Nanobody mutations at the surface of a WYL domain-containing protein

The target is a WYL domain-containing protein from Enterobacterales, and the sequence used may be a single domain of it.

Target sequence: MLGSPSKRLEDLSLVQRDRLAYIDFRLYFFGEIGRPDLIERFGVAPAGATRDLALYREIVPHNITFDGSNKIYRIGQAFSPLF

The binder is a 126-residue nanobody (VHH), numbered sequentially along its chain, as is the target, rather than by an antibody scheme.

Starting nanobody: QVQLQESGGGLVAAGGSLRLSCAASGNISSIRVMGWYRQAPGKERELVASINKYGIPRYADSVKGRFTISRDNAKNTVYLAMASLKPEDTAVYYCAAFVKPPGVYLKLSTSYVDYWGQGTQVTVSS

Predicted complex (target, then binder):
């Protein structure tokens, strides 16, 4: 049984939600996102960007997949906008 | 340049259905998101539905479950199937295309639309 993604968001800070919203939008609009996009947008450390992407994937695992060959995250085939 | 041509508007009784079409021509390979906006008299133009280049839709809350956006890539055409129409759905409906990233706020607001259609009137009678 899938939990409610919206309820998962209630436990996050506004800053965390903003970073996840950015991931969600870039996947929708561009079809991809990398750690550099988060670093450039929010000034987070590379490890912080990795944690943001991992958290996004934990909440909505079908929205995102990792392309190891190109080291970039891509829109999942079952994408459903979280925000 | 991108050109957008809407069709399918008209008068329909409440509870009825209509399908709007938007045919895109010109430099269409650059389009990342297409959508439908509407403007009722005295109101601001608002997003109704959008669809990205992968066919993934988004909807305004007021139309979820009643409207379906879809695309036919072979015809470069986006459709808005509208069911269970209400008088509140009465508006001019505009096709829109986004090419550029939508600014700092990352929203599909009207100020970031790169190309607009002419609009098509939908009137829902009680």

The site is a largely aromatic helical surface, including target Tyr22, Phe25, Tyr28, Phe29 and Phe30, together with Ile75 on a strand and the loop residues Phe79 and Pro81. All structures and binding effects here are model predictions, and experiments might show otherwise. Each step mutates the parent, meaning the best design so far, and is compared with it.

1. P102L/L106W is predicted to destabilize the complex. In the parent, these CDR3 residues meet the target's aromatic rings: Pro102 touches Phe25 and Phe29, and Leu106 touches Tyr22 and Phe25. The variant cannot be placed reliably. A looser backbone or the bulk of tryptophan could be responsible, and neither mutation is kept.

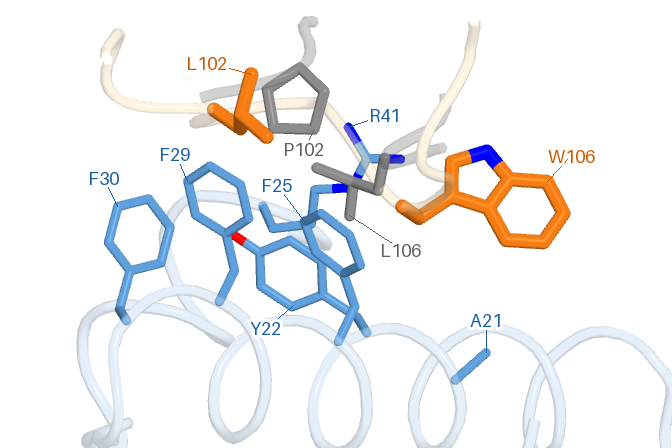
P102L/L106W near target Tyr22, Phe25, Phe29 and Phe30, with old side chains gray, new ones orange and target residues blue. Here and below, any dashes link polar atoms that lie close in one sampled model; the discussion ignores those that don't recur across predictions.

2. R32L/N52L probably brings a large loss in predicted affinity. Binder Arg32 in CDR1 lies against target Phe29 and Phe30, while Asn52 in CDR2 contacts target Tyr28 and hydrogen-bonds to its backbone. Leucine's side chain cannot make that bond, a plausible cost, but the variant's position is too uncertain to confirm it. The parent stays.

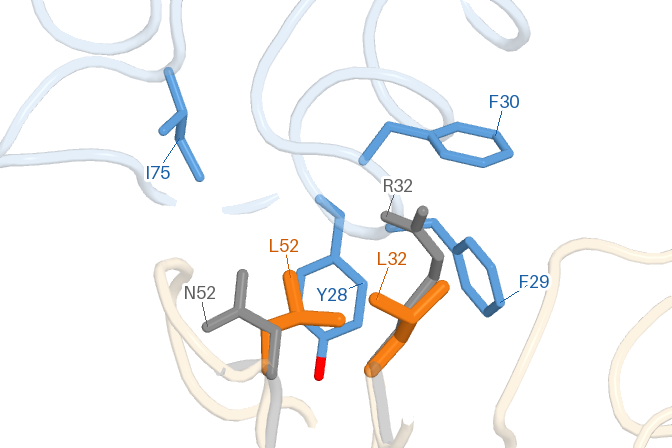
R32L/N52L laid onto the parent's pose, with target Tyr28, Phe29, Phe30 and Ile75.

3. For predicted binding, P102D/L106F is strongly detrimental. No dependable pose emerges to replace the aromatic contacts of binder Pro102 and Leu106. Aspartate would put a charge beside target Phe25 and Phe29, whose rings poorly compensate for lost water, although the larger residue at 106 may also contribute. The pair is dropped.

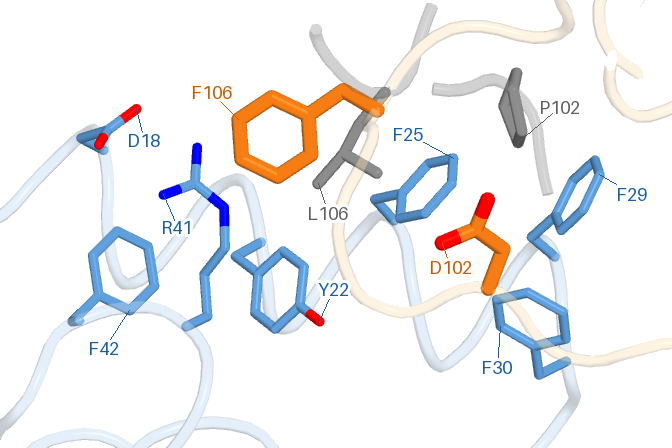
P102D/L106F among target Tyr22, Phe25, Phe29 and Phe30.

4. V33I/R58L stabilizes the modelled complex. In CDR1, Ile33 touches target Tyr28 and Phe29, as valine did. In CDR2, Leu58 keeps arginine's contacts with target Tyr28 and Pro81 but gives up its hydrogen bond to the Phe83 backbone. An uncharged side chain may suit this nonpolar patch better, though the two mutations are not separated.

Elsewhere, binder Tyr54 gains contact with target Phe30 and a hydrogen bond to its backbone, and Pro101 reaches Phe25. Binder Phe98 and Leu106 loosen from target Phe29 and Tyr22, respectively. Both mutations are carried forward.

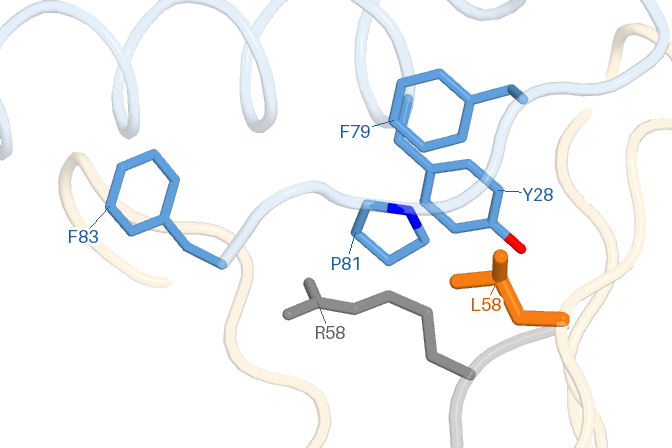
R58L beside target Tyr28, Phe79, Pro81 and Phe83.

5. L58W/F98L is expected to cost a great deal of affinity. Binder Trp58 only grazes target Tyr28, Pro81 and Phe83, suggesting that its broad ring cannot settle where leucine did. Leu98 in CDR3 meets target Phe29 more fully than phenylalanine did, but the new contacts of binder Tyr54 with Phe30 and Pro101 with Phe25 disappear. The parent is retained.

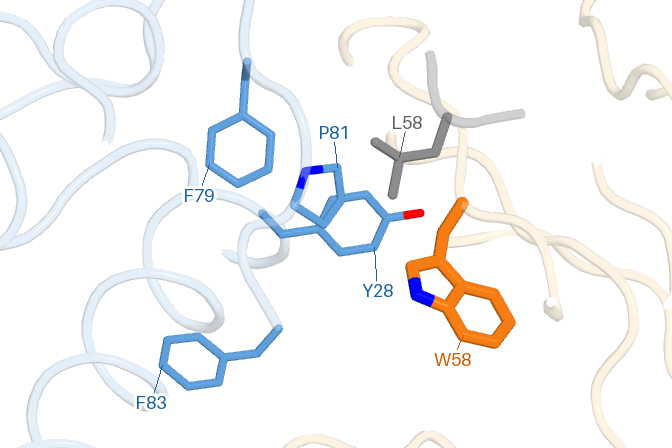
L58W beside target Tyr28, Phe79, Pro81 and Phe83.

6. V104P is beneficial for predicted binding. This CDR3 position touches target Tyr22 and Arg41 both before and after, so the contacts alone do not explain the gain. Proline restricts the backbone and may hold the loop in its bound shape while still offering a nonpolar surface. The variant becomes the parent.

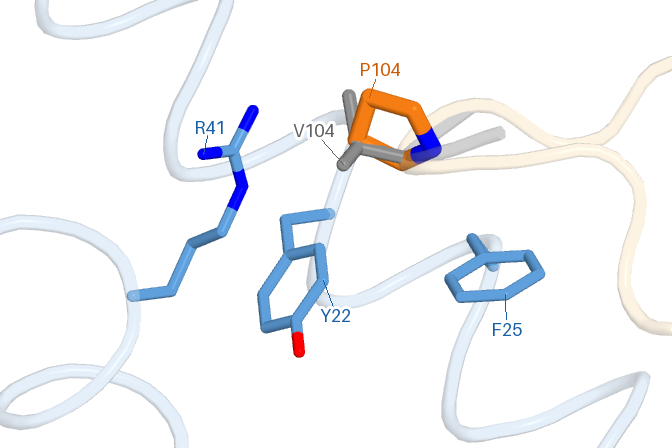
V104P near target Tyr22, Phe25 and Arg41.

7. S50V/Y54D is computed to destabilize the complex severely. In the parent's CDR2, Ser50 hydrogen-bonds to target Tyr28, while Tyr54 bonds to the Phe30 backbone and rests against Phe30, Gly31 and Ile75. Valine lacks serine's hydroxyl, and aspartate brings charge to a nonpolar spot. Either could matter, since the variant has no reliable placement, and both are discarded.

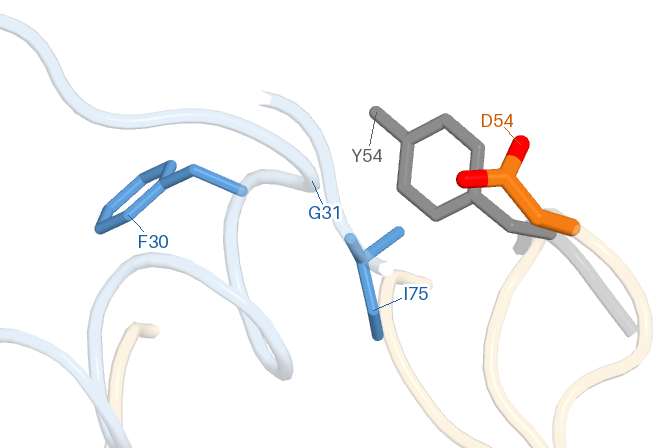
Y54D laid onto the parent's pose, with target Phe30, Gly31 and Ile75.

8. Y54P/I56V probably yields a gain in predicted affinity. Of tyrosine's contacts, binder Pro54 keeps only the one with target Ile75. Val56, also in CDR2, preserves isoleucine's backbone hydrogen bond to target Tyr28 and its contacts with Tyr28, Ile75 and Gln77. The tyrosine's hydrogen bond is therefore dispensable here. A stiffer, more compact loop might account for the gain, which the contacts do not. Both mutations join the parent.

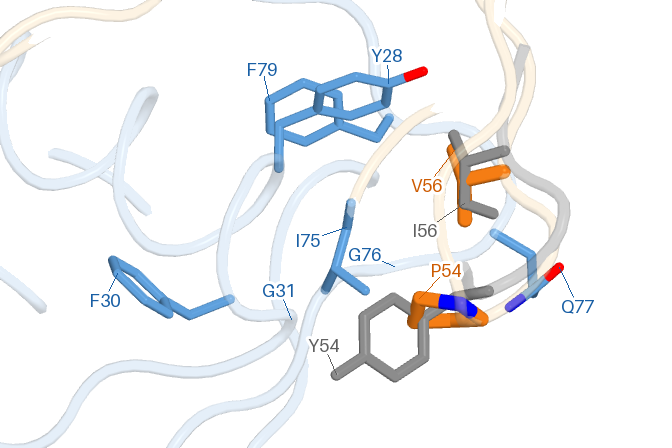
Y54P/I56V near target Tyr28, Phe30, Ile75 and Gln77.

9. For predicted binding, I33Y is highly detrimental. Binder Ile33 sits against target Tyr28 and Phe29, and with tyrosine there the nanobody finds no convincing pose. Because valine and isoleucine are both accommodated, the likely problem is a ring too large for the space beside these aromatics. The parent keeps Ile33.

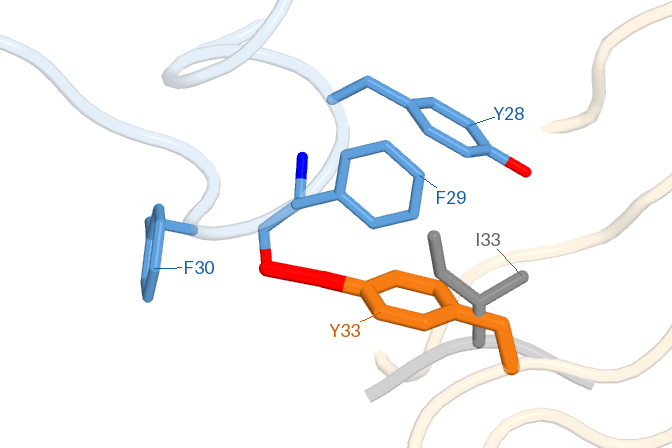
I33Y beside target Tyr28, Phe29 and Phe30.

10. G103A/L106F greatly destabilizes the predicted complex. Binder Gly103 brushes target Phe25, whereas Ala103 makes no lasting contact. Leu106 now touches target Phe25, Tyr28 and Pro81, and Phe106 exchanges Pro81 for Phe29. These shifts seem modest for such a loss. Glycine may allow a backbone turn between two prolines that alanine resists, or phenylalanine may fit less well. Neither is adopted.

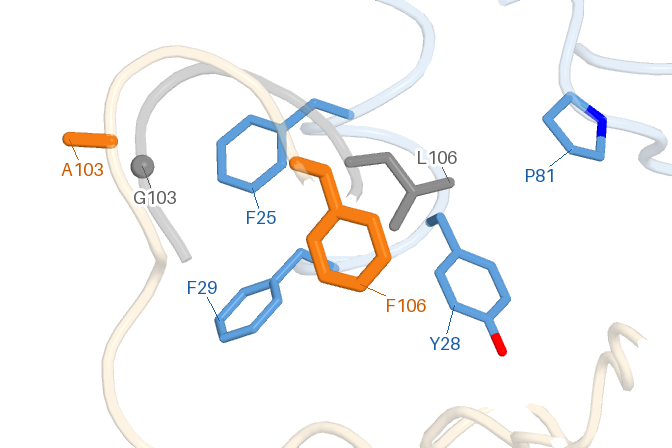
G103A/L106F near target Phe25, Tyr28, Phe29 and Pro81.

11. P102D/L106A most likely causes a steep fall in predicted affinity. Neither new residue stays in touch with the target, so CDR3 loses the contacts of Pro102 with target Phe25 and Phe29 and of Leu106 with Phe25, Tyr28 and Pro81. Binder Pro54 also leaves target Ile75. A charge and a very short side chain appear unable to cover this hydrophobic surface, and the parent stands.

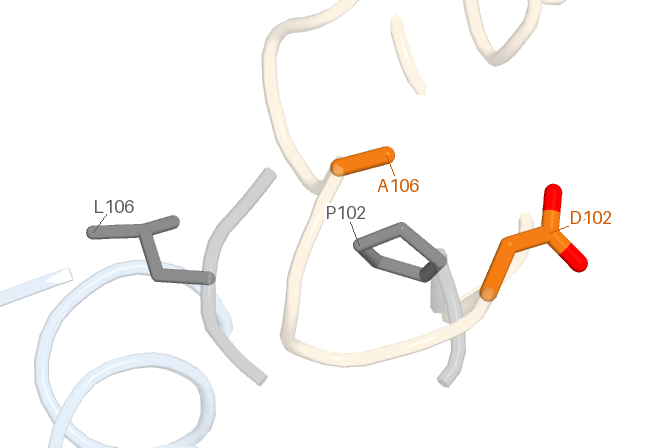
P102D/L106A, with the parent laid onto the variant's pose and no target residue close enough to draw.

12. N52Y/L58Y is very detrimental to modelled binding. The nanobody adopts a different pose. Binder Tyr52 hydrogen-bonds to target Asp24 and touches Asp24, Phe25 and Tyr28, giving up asparagine's bond to the Tyr28 backbone. Tyr58 moves from target Tyr28 and Pro81 to Phe25 and Phe30. The rings probably do not fit the original arrangement around Tyr28, and the pair is set aside.

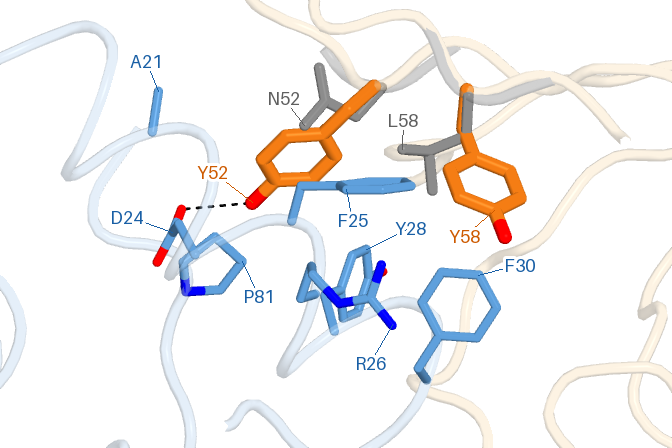
N52Y/L58Y, with the parent laid onto the variant's pose, near target Asp24, Phe25, Tyr28 and Phe30.

13. I33V/Y105K is predicted to stabilize the complex. Binder Val33 restores the starting residue and still touches target Tyr28 and Phe29. In CDR3, Lys105 replaces tyrosine's hydrogen bond to target Asp18 with a salt bridge and keeps the contact with Ala21. Charge pairing is a plausible source of the gain, although it is not tested alone.

Binder Pro104 gains contact with target Arg41, and Leu106 with Phe29 and Phe79. Binder Arg32 and Pro101 lose target Phe29, and Val56 loses its nonpolar contact with Tyr28. Both mutations pass into the parent.

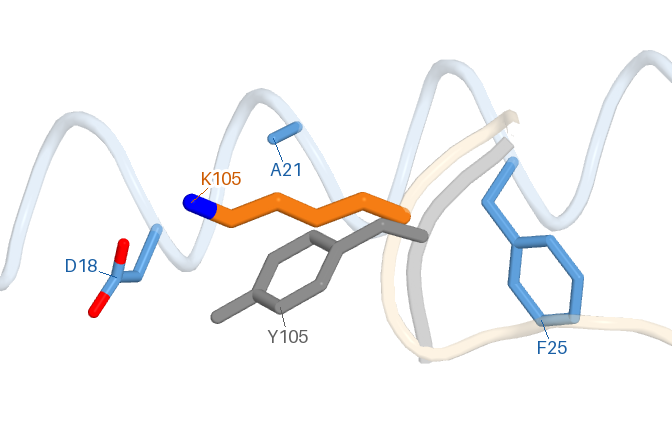
Y105K near target Asp18, Ala21 and Phe25.

14. P101A/K105P probably makes no real difference to predicted affinity. Binder Ala101 keeps proline's contacts with target Phe25 and Phe30 and adds Phe29. Pro105 forfeits the salt bridge to target Asp18 and only skims Ala21, Phe25 and Phe83. Binder Arg32 regains target Phe29 and Pro104 reaches Phe25, while Pro102 loses Phe25 and Leu106 loses Phe25 and Phe79. The changes may offset each other, so the salt bridge appears replaceable. The parent is unchanged.

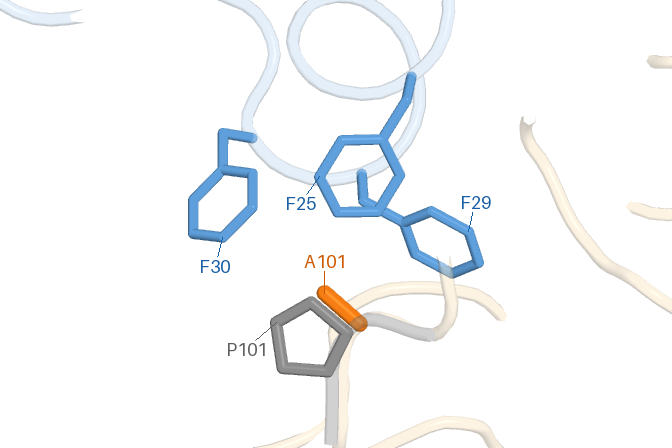
P101A beside target Phe25, Phe29 and Phe30.

15. For computed binding, V56I/F98Y is detrimental. Binder Ile56 retains target Ile75 and Gln77, adding Phe79 and a backbone hydrogen bond to Tyr28. Tyr98 meets target Phe29 as phenylalanine did, while binder Arg32 gains that residue and Leu106 loses it. The contacts give no clear reason for the decline, though the added hydroxyl may be awkward in nonpolar surroundings. Neither mutation is kept.

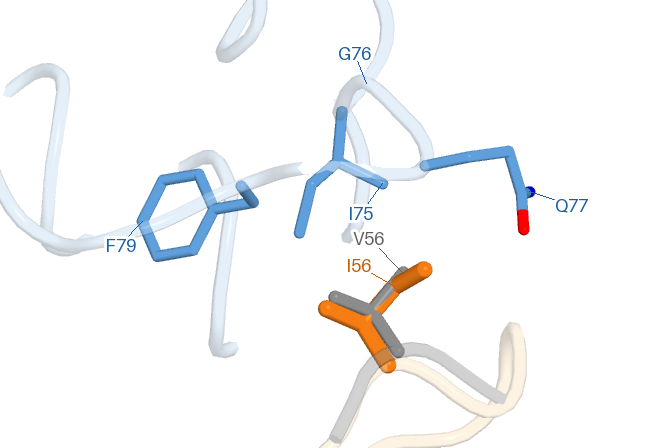
V56I near target Ile75, Gly76, Gln77 and Phe79.

16. S50N/F98W markedly destabilizes the modelled complex. Binder Asn50 still hydrogen-bonds to target Tyr28 and now also presses against it, as does Val56, while Trp98 remains on target Phe29. However, the backbone hydrogen bond between binder Ile51 and target Tyr28 is lost. The larger side chains may displace CDR2 enough to break it. The parent remains.

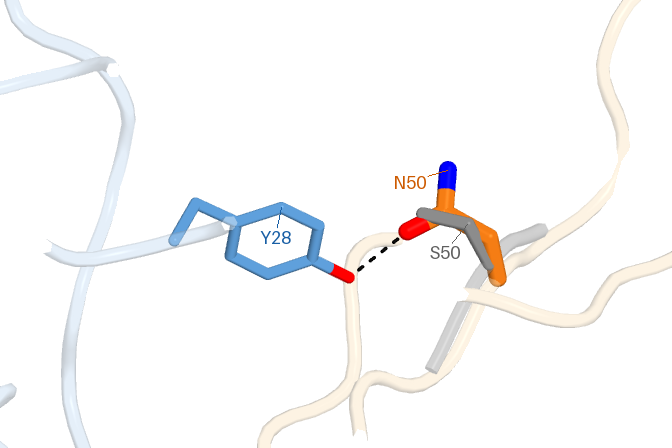
S50N beside target Tyr28.

17. V56Y is expected to lower affinity sharply. Binder Tyr56 keeps valine's contacts with target Ile75 and Gln77 and adds Gly76, but the neighboring binder Pro54 loses Ile75. As valine and isoleucine both fit, the ring probably pushes the CDR2 tip away from the target. Val56 is retained.

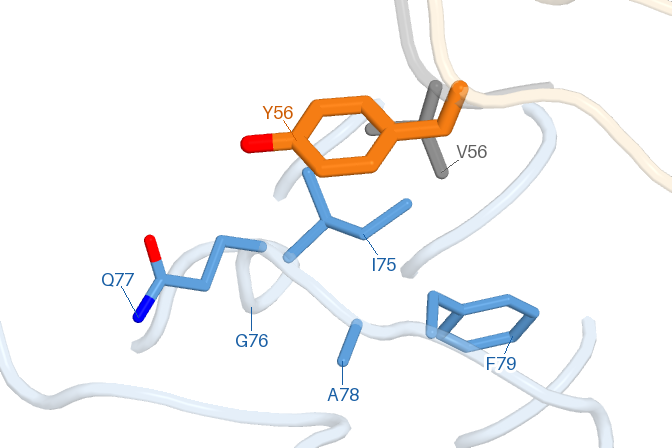
V56Y near target Ile75, Gly76, Gln77 and Phe79.

18. V33W/V56S is strongly detrimental to predicted binding. The parent's Val33 meets target Tyr28 and Phe29, and its Val56 meets Ile75 and Gln77, but the variant's placement is unresolved. Crowding by tryptophan would agree with step 9, while serine offers less nonpolar surface for Ile75. Their shares cannot be separated, and both are dropped.

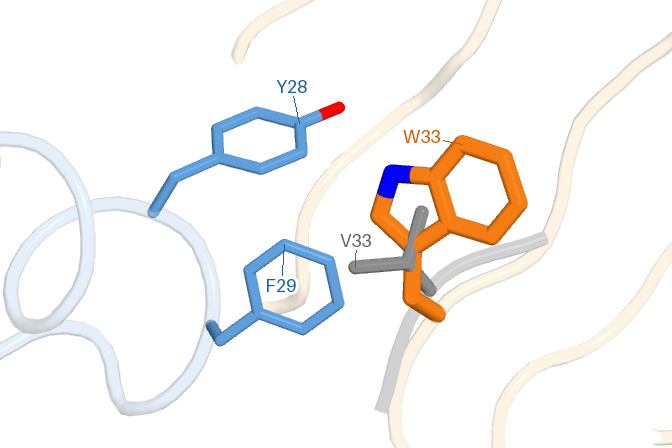
V33W laid onto the parent's pose, with target Tyr28 and Phe29.

19. G103I/P104L is predicted to destabilize the complex substantially. Binder Ile103 loses glycine's faint contact with target Phe25 and makes no persistent one of its own. Leu104 keeps target Arg41 but loses Tyr22. Replacing both glycine and proline probably reshapes the CDR3 turn, consistent with steps 6 and 10. The parent is kept.

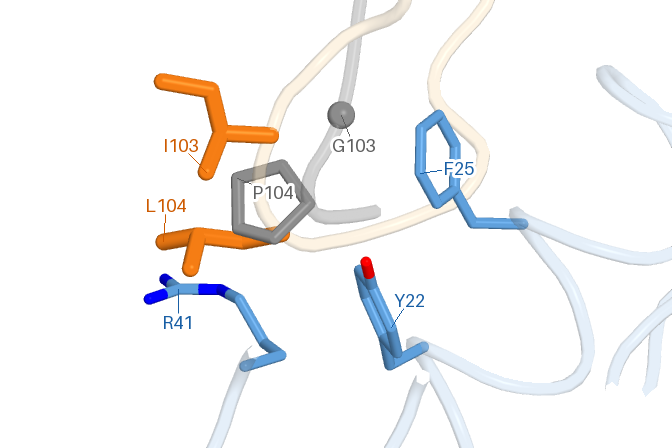
G103I/P104L near target Tyr22, Phe25 and Arg41.

The best design overall comes from step 13 and carries Y54P/I56V/R58L/V104P/Y105K relative to the start. It is predicted to bind far better than the starting nanobody, with a confidently modelled interface.

Final nanobody: QVQLQESGGGLVAAGGSLRLSCAASGNISSIRVMGWYRQAPGKERELVASINKPGVPLYADSVKGRFTISRDNAKNTVYLAMASLKPEDTAVYYCAAFVKPPGPKLKLSTSYVDYWGQGTQVTVSS

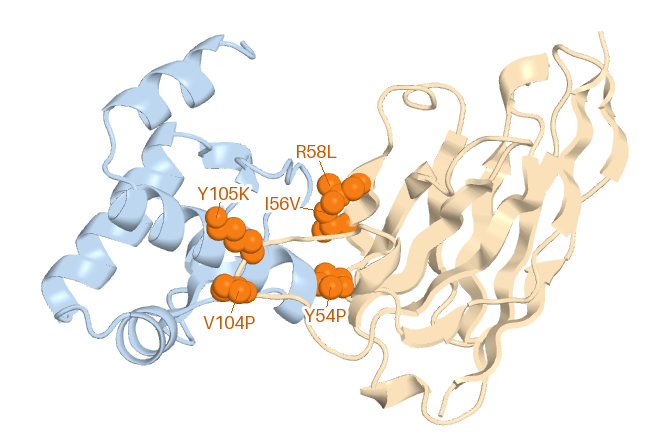
The final complex, with the target pale blue, the binder pale orange and side chains that differ from the start as orange spheres.

The predictions favor compact, mostly nonpolar side chains against the target's aromatic surface. Target Tyr28 is the hub, taking hydrogen bonds from binder Ser50, Asn52 and the Ile51 backbone, with valine or isoleucine at 33 and leucine at 58 alongside. Small residues at binder 54 and 56, here proline and valine, suit target Ile75 and Gln77.

In CDR3, the predictions favor a Pro102–Gly103–Pro104 turn across target Phe25, Phe29, Tyr22 and Arg41. Binder Leu106 spans target Phe25, Tyr28, Phe29, Phe79 and Pro81, while Phe98 and Leu108 cover Phe29 and Arg32 and Pro101 cover Phe30. Binder Lys105 complements target Asp18, although Ala101 with Pro105 fares about equally.

The clearest changes to avoid are aromatic rings at binder 33 and 56, each unfavorable alone. Evidence from paired mutations also argues against rings at 52, 58 and 106, aspartate at 54 or 102, and replacement of Ser50, Phe98 or Gly103. In these models, close fit and loop shape appear to count for more than added bulk.